# Shaping a nanobody interface against FlbT

The starting design is a 117-residue nanobody that settles into no well-defined position on its target, the flagellar biosynthesis repressor FlbT from Alphaproteobacteria. All structures and binding effects here come from computation, not experiment.

Target sequence: MGLKFRLKPGERLAINGAVVRNPADRVLEIEVMNSAALLHEKDVMQPEQADNFMRRIYLYVQLMLLEPENRLAHGEAFEKMHALARHEAEMKSDGPSLALYEAVADLVRREDYFPALRQIQAVIGRPGFSRPPEN

Starting binder: DVQLVESGGGVVQPGGSLRLSCVASGYTLSSYDYGWYRQAPGKEREKVAHIIVNGIVLYADSAKGRFTISRDESKNTVYLQMNSLRPEDTAAYYCRARRLLTGEDYWGQGTLVTVSS

Modelled complex:
């Protein structure tokens, strides 16, 4: 599936373990012609942002997408975190979160990692959009 | 900026143990992935062990079962416990800190490990 990306000046993209940046003073359009593990910088969750279960789930799914060579280990960690997150949502009678966690788990088990991230983004927004830069 | 200072290297006989330390100054230890790398004379730098932000630890095949990476957040320190050392473990050992998508990639200056009879 071909994907088109626009990178504004200075914007970064993770692609297959590399980080690329648009160094130009104008927008670059990039088309990815085949399968790639990729995330725009606005979709990347940094570790310190993962301060609740939903955001930690996002971080672990992100790792499965971006580090395929370690996917099995990340998947095991995801399942443990997912069980904890589901338990918390059950204790709080938080039906919407329960439904989200189950939808995400279904997608992750099918290796549909980017759609899983999009499901979480529908609740938390894009992680890179509104977080302050690192000190 | 993050600065990394390794220590704990030295000369040891085969079968011995060493504990390397990497003290990070700057920001919170938990915000970065940490790794130990080594470089023997005439060879390329190679991964030894990594600790990822989600707590997962990954080892090179040559290190599995003998080396343990860990971190102590209260001391801003990452450790590499090296047991059952062999002459082929002789190298300069480097600490690396990396953060996804920031372009941050910090290296220490290294600590020397010599394993010889």
């Amino acid at each position: 599936m071909g994907l088109k990306f626009r990178l504004k000046p200075g914007e970064r993209l993770a692609i297959n373990g590399a980080v690329v940046r648009n160094p130009a003073d104008r927008v670059l359009e990039i088309e990815v012609m085949n399968s790639a593990a990729l995330l725009h910088e606005k979709d990347v969750m940094q570790p310190e942002q993962a301060d609740n279960f939903m955001r930690r789930i996002y971080l672990y799914v992100q790792l499965m997408l971006l580090e395929p060579e370690n996917r099995l280990a990340h998947g095991e960690a995801f399942e443990k975190m997912h069980a904890l997150a589901r338990h918390e949502a059950e204790m709080k009678s938080d039906g919407p979160s329960l439904a989200l966690y189950e939808a995400v788990a279904d997608l992750v088990r099918r290796e549909d990692y980017f759609p899983a991230l999009r499901q979480i983004q529908a609740v938390i927004g894009r992680p890179g959009f509104s977080r302050p830069p690192e000190n | 900026d993050v600065q990394l200072v390794e220590s704990g290297g030295g000369v040891v006989q085969p079968g011995g143990s060493l504990r390397l330390s990497c003290v990070a100054s700057g920001y919170t230890l938990s915000s970065y992935d940490y790794g130990w790398y080594r470089q023997a004379p005439g060879k390329e730098r190679e991964k030894v062990a990594h600790i990822i932000v989600n707590g997962i630890v990954l080892y090179a095949d040559s290190a599995k079962g003998r080396f343990t990476i860990s971190r102590d957040e209260s001391k801003n320190t990452v450790y590499l416990q090296m047991n059952s050392l062999r002459p082929e473990d002789t190298a300069a050992y480097y600490c690396r800190a990396r953060r996804l998508l920031t372009g941050e990639d910090y290296w220490g200056q290294g600590t020397l490990v010599t394993v010889s009879s």

Numbering runs sequentially along each chain, not by an antibody scheme. Replacements are always in the binder, and each candidate is built on the template, the best design so far.

1. Together, I52T, V53T and L58P in CDR2 and L101Q in CDR3 are predicted to make the binder bind worse. Neither design docks convincingly, so no contacts explain the drop, though the replacements do strip hydrophobic surface from both loops.

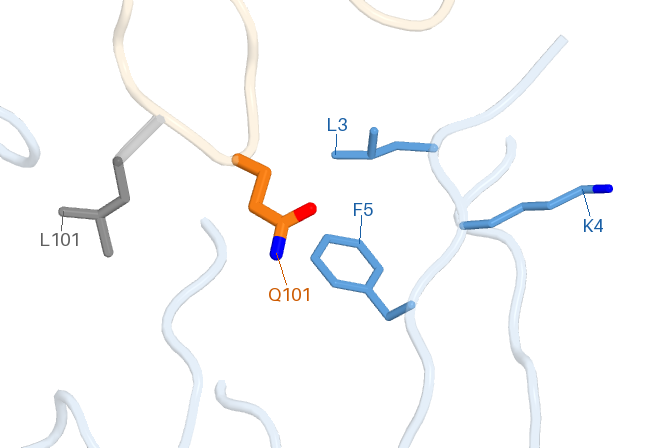
L101Q near target L3, K4 and F5, with the old binder laid onto the new pose (old side chain gray, new orange, target blue). Here and below, any dashes link polar atoms that lie close in one sampled model; the text follows the consensus of the predictions, so the two can differ.

2. The predicted affinity of the T102L variant comes out ahead of the template's. The binder now takes a defined position, with this CDR3 leucine against target Q46. The larger, nonpolar side chain may give the loop a foothold, and this becomes the template.

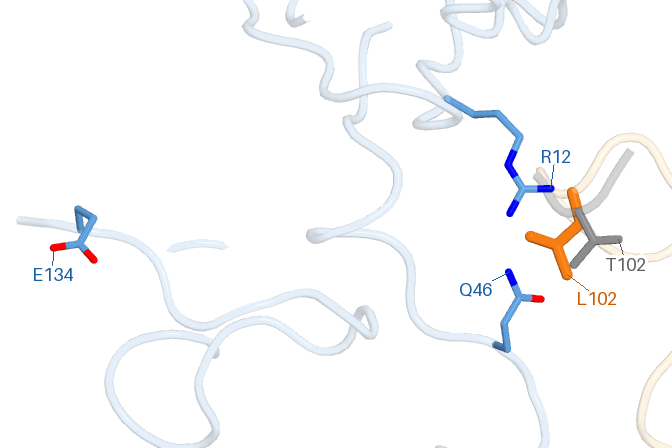
T102L with target R12, Q46 and E134.

3. The binder with V53I, N54G and I56F, all in CDR2, should bind less avidly than the template. Isoleucine reaches beyond target P47 to L59 and L63, but glycine gives up asparagine's hydrogen bond to target H74 and most of its packing, while phenylalanine keeps target A77 and loses A73. The pose also shifts, and no single replacement can be blamed.

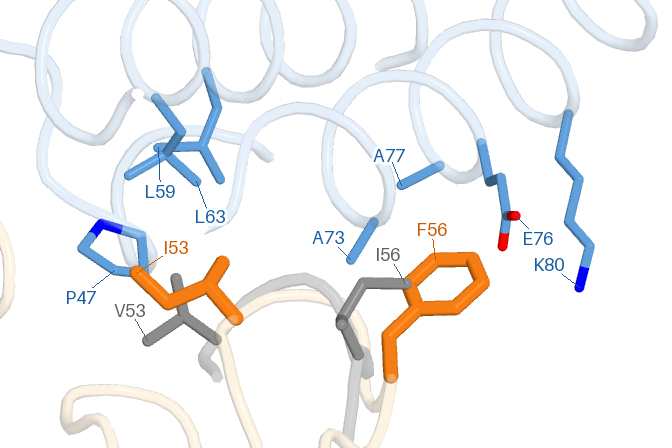
I56F and V53I with target P47, L59, L63, A73 and A77.

4. The L101F variant is expected to show binding on par with the template. The ring keeps leucine's contacts with target A14 and V44 but loses L66, so extra bulk seems to buy nothing in this setting. The template stands.

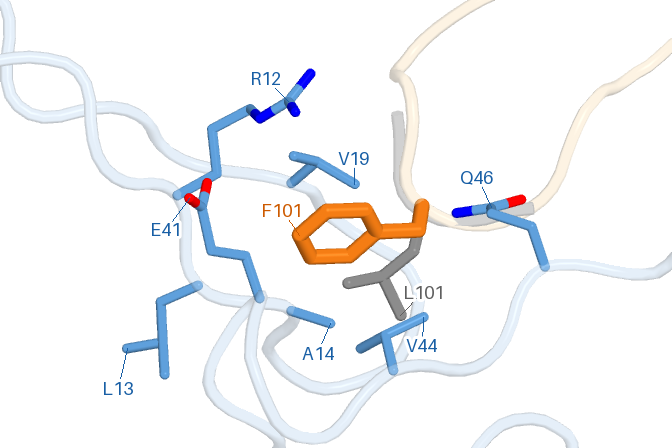
L101F with target A14, V19 and V44.

5. The V53P variant is likely to bind far less avidly than the template. Valine rests on target P47, whereas the proline variant has no reliable placement. Proline restricts the backbone, which CDR2 may tolerate poorly in this template.

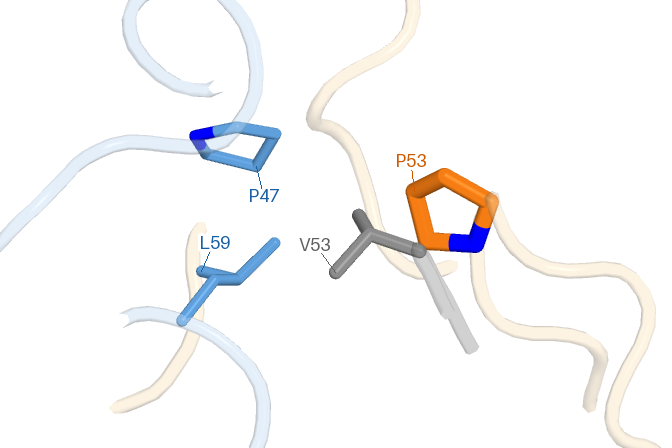
V53P laid onto the template's pose, beside target P47 and L59.

6. S31R, in CDR1, makes essentially no difference to predicted binding. Serine only grazes target P47 and E48; arginine lies against E48, and binder R99 gains a salt bridge to target E134. The added contacts bring no evident benefit, and the template is unchanged.

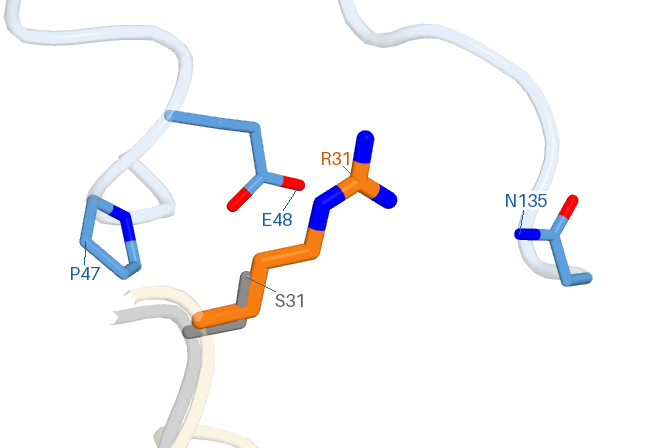
S31R with target P47, E48 and N135.

7. With T28D, S31R, V53I and L102G, computed affinity comes out far behind, and the defined pose disappears. Binder T28 has no steady contact to lose, but glycine removes the leucine that meets target Q46. That is my suspect, given candidate 2, although it is not isolated here.

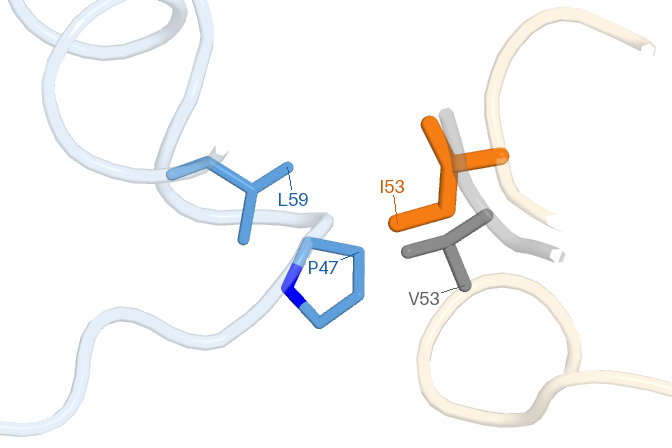
V53I laid onto the template's pose, beside target P47 and L59.

8. The binder with S31R, G55Y and L101F should bind more avidly than the template. Its R31 forms a salt bridge with target E48, and Y55 covers target Y60 and A77, where glycine offered no lasting contact. In a shifted pose, F101 leaves target A14 and adds Q62, L63 and E67 to V44 and L66. Binder E104 also pairs with target R12. Since S31R and L101F are each neutral alone, the tyrosine or the combination probably matters. All three are carried forward.

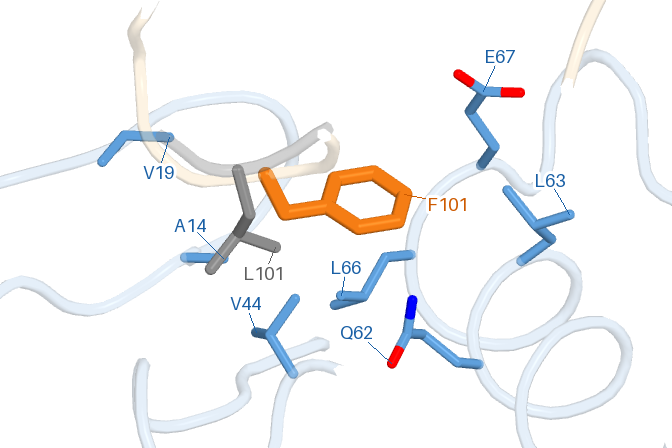
L101F with target A14, V44, Q62, L63, L66 and E67.

9. The L100F variant is predicted to show weaker binding than the template. This CDR3 position keeps its backbone hydrogen bond to target Q46 and its contact with P47, and the ring extends to L59 and L63. However, binder F101 loses target V44 and Q62, and binder R98 loses its salt bridge to target E67. The ring seems to gain at its neighbours' expense.

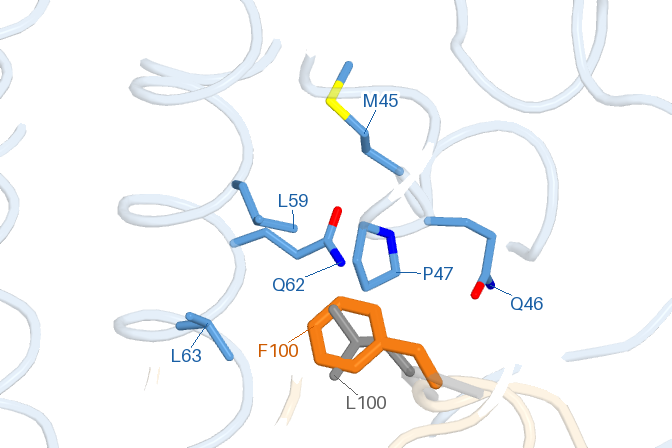
L100F with target Q46, P47, L59 and L63.

10. The variant with Y55F, R99S and F101V is likely to bind far less avidly, and it finds no settled position. Serine cannot reproduce arginine's salt bridge to target E48, valine has much less surface to offer the patch around target L63 and L66, and position 55 loses its hydroxyl. Any of these could contribute.

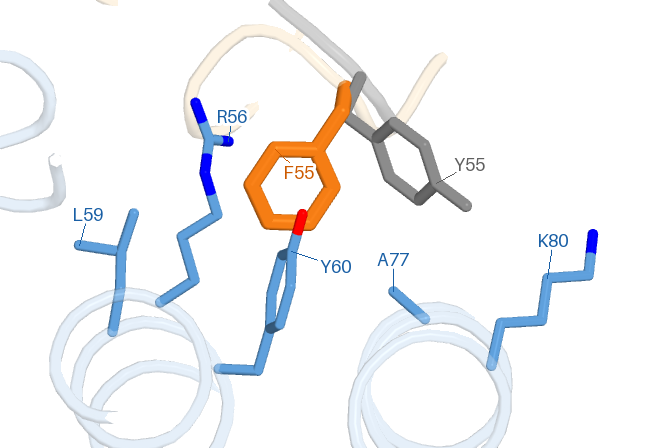
Y55F laid onto the template's pose, near target Y60 and A77.

11. Y27N, I56L, L100S and L102Q make modelled binding far worse, leaving no dependable pose. In the template, Y27 touches target E134, I56 meets Y60 and A77, L100 meets P47, and L102 lies on R12 and E41. Making both CDR3 leucines polar plausibly removes packing that supports their backbone hydrogen bonds to target Q46 and R12, though the other replacements may share the cost.

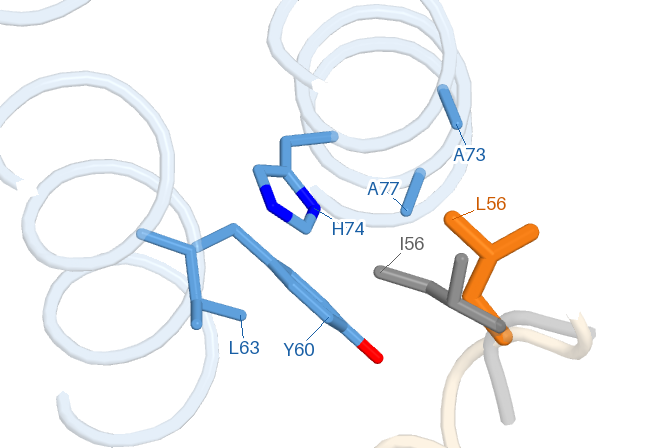
I56L laid onto the template's pose, near target Y60, A73 and A77.

12. The expected affinity with Y27F, S30G, R31T and I52V comes out behind the template's. CDR1 largely lets go: position 27 loses target E134, threonine loses the salt bridge to target E48, and position 30 stays marginal. In CDR2, the shorter valine only brushes target L63. Several small losses probably add up.

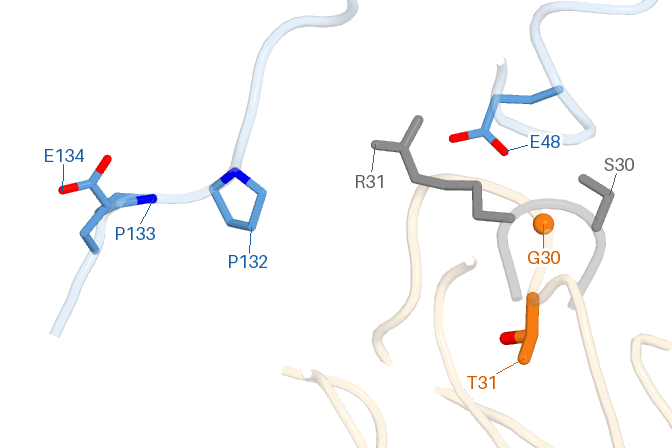
R31T and S30G with target E48, P133 and E134.

13. The binder with Y27K, R31N and L100Q should bind far less avidly than the template, and it cannot be placed with confidence. It gives up the ring against target E134, a positive partner for target E48 and the leucine on target P47. Their separate costs cannot be told apart.

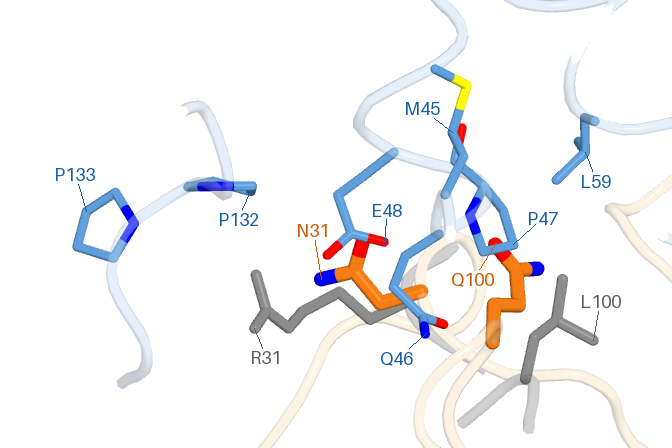
L100Q and R31N laid onto the template's pose, near target Q46, P47 and E48.

14. The variant with Y34F, V53P, V57T and E104P is expected to show stronger binding than the template. Positions 34 and 57 make no steady contact before or after. P53 keeps target P47 but loses L59, while P104 sheds both a salt bridge to target R12 and a likely repulsion from target E134. Meanwhile binder Y55 gains target L63 and H74, and binder L102 gains V44. The prolines may set the loops more favorably, and the contrast with candidate 5 suggests that V53P depends on its surroundings. All four enter the template.

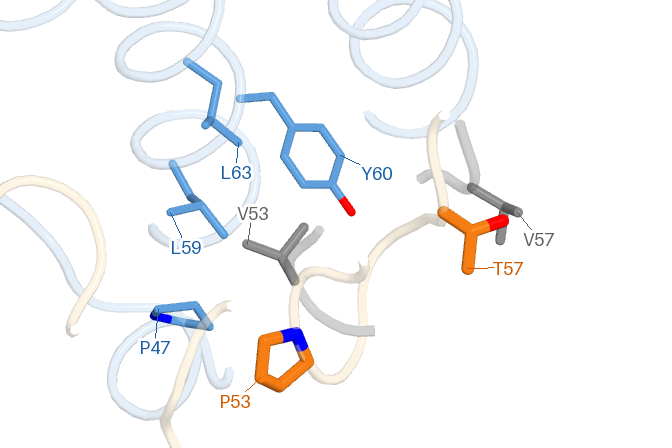
V53P and V57T with target P47, L59, Y60 and L63.

15. The variant with I52W, Y55R, L58N and R98I is likely to bind far less avidly, with no clear pose remaining. Tryptophan may be too large for isoleucine's place against target P47 and L63, and arginine may poorly mimic the tyrosine that packs against and hydrogen-bonds to target H74. Leucine's contact with target N70 and arginine's glancing one with E67 are also at stake.

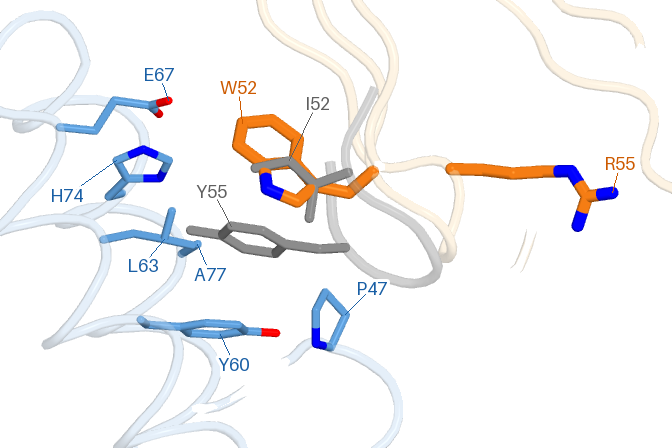
Y55R and I52W laid onto the template's pose, near target P47, Y60, L63 and H74.

16. L29F, Y55G, R99E and F101L are predicted to make binding far worse. Position 29 has no steady contact either way, but glycine forfeits all the tyrosine's contacts. E99 trades salt bridges with target E48 and E134 for one with R12, and puts negative charge beside E134. Binder residues 52, 100 and 101 all lose target L63. Both packing and charge matching appear to suffer.

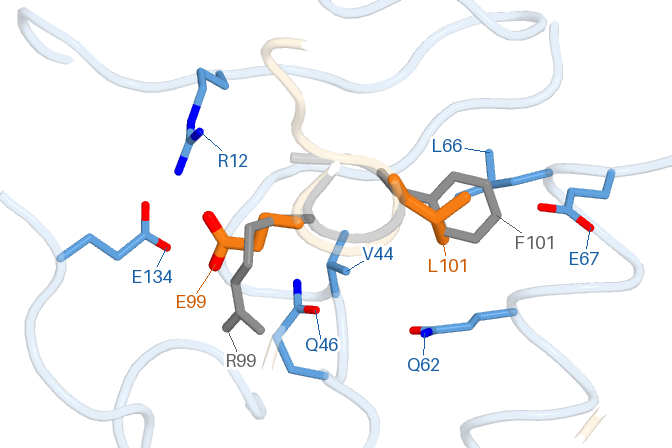
F101L and R99E with target R12, V44, Q62, L66 and E134.

The best design is candidate 14, carrying S31R, Y34F, V53P, G55Y, V57T, L101F, T102L and E104P. It is predicted to bind far better than the start, with moderate confidence in the modelled interface.

Final binder: DVQLVESGGGVVQPGGSLRLSCVASGYTLSRYDFGWYRQAPGKEREKVAHIIPNYITLYADSAKGRFTISRDESKNTVYLQMNSLRPEDTAAYYCRARRLFLGPDYWGQGTLVTVSS

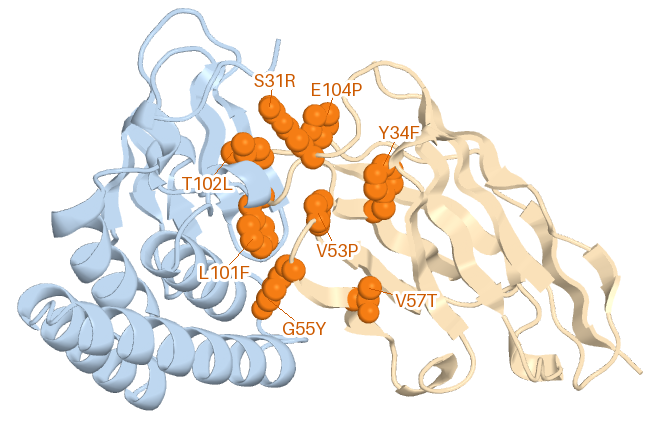
The final complex, with the target pale blue, the binder pale orange and side chains that differ from the start as orange spheres.

Against FlbT, the predictions favor a hydrophobic CDR3 stretch: leucine at 100 on target P47 and L63, phenylalanine at 101 on target V44, Q62, L63 and L66, and leucine at 102 on target R12, E41, V44 and Q46. Backbone hydrogen bonds to target Q46 and R12 secure this stretch, and L102 is the only gain shown in isolation. In CDR2 they favor isoleucine at 52 beside target P47 and L63, and tyrosine at 55 across target Y60, L63, H74 and A77. Positive side chains meet the surrounding acids: binder R31 and R99 pair with target E48, R99 also with E134, and framework K47 with target E67.

The predictions disfavor phenylalanine at 100 and, judging from combined replacements, small or polar residues at 100 to 102, loss of the tyrosine at 55, and removal of positive charge at 31 or 99. Proline at 53 fits the final design but is costly in an earlier template, so it is best judged together with the loops around it.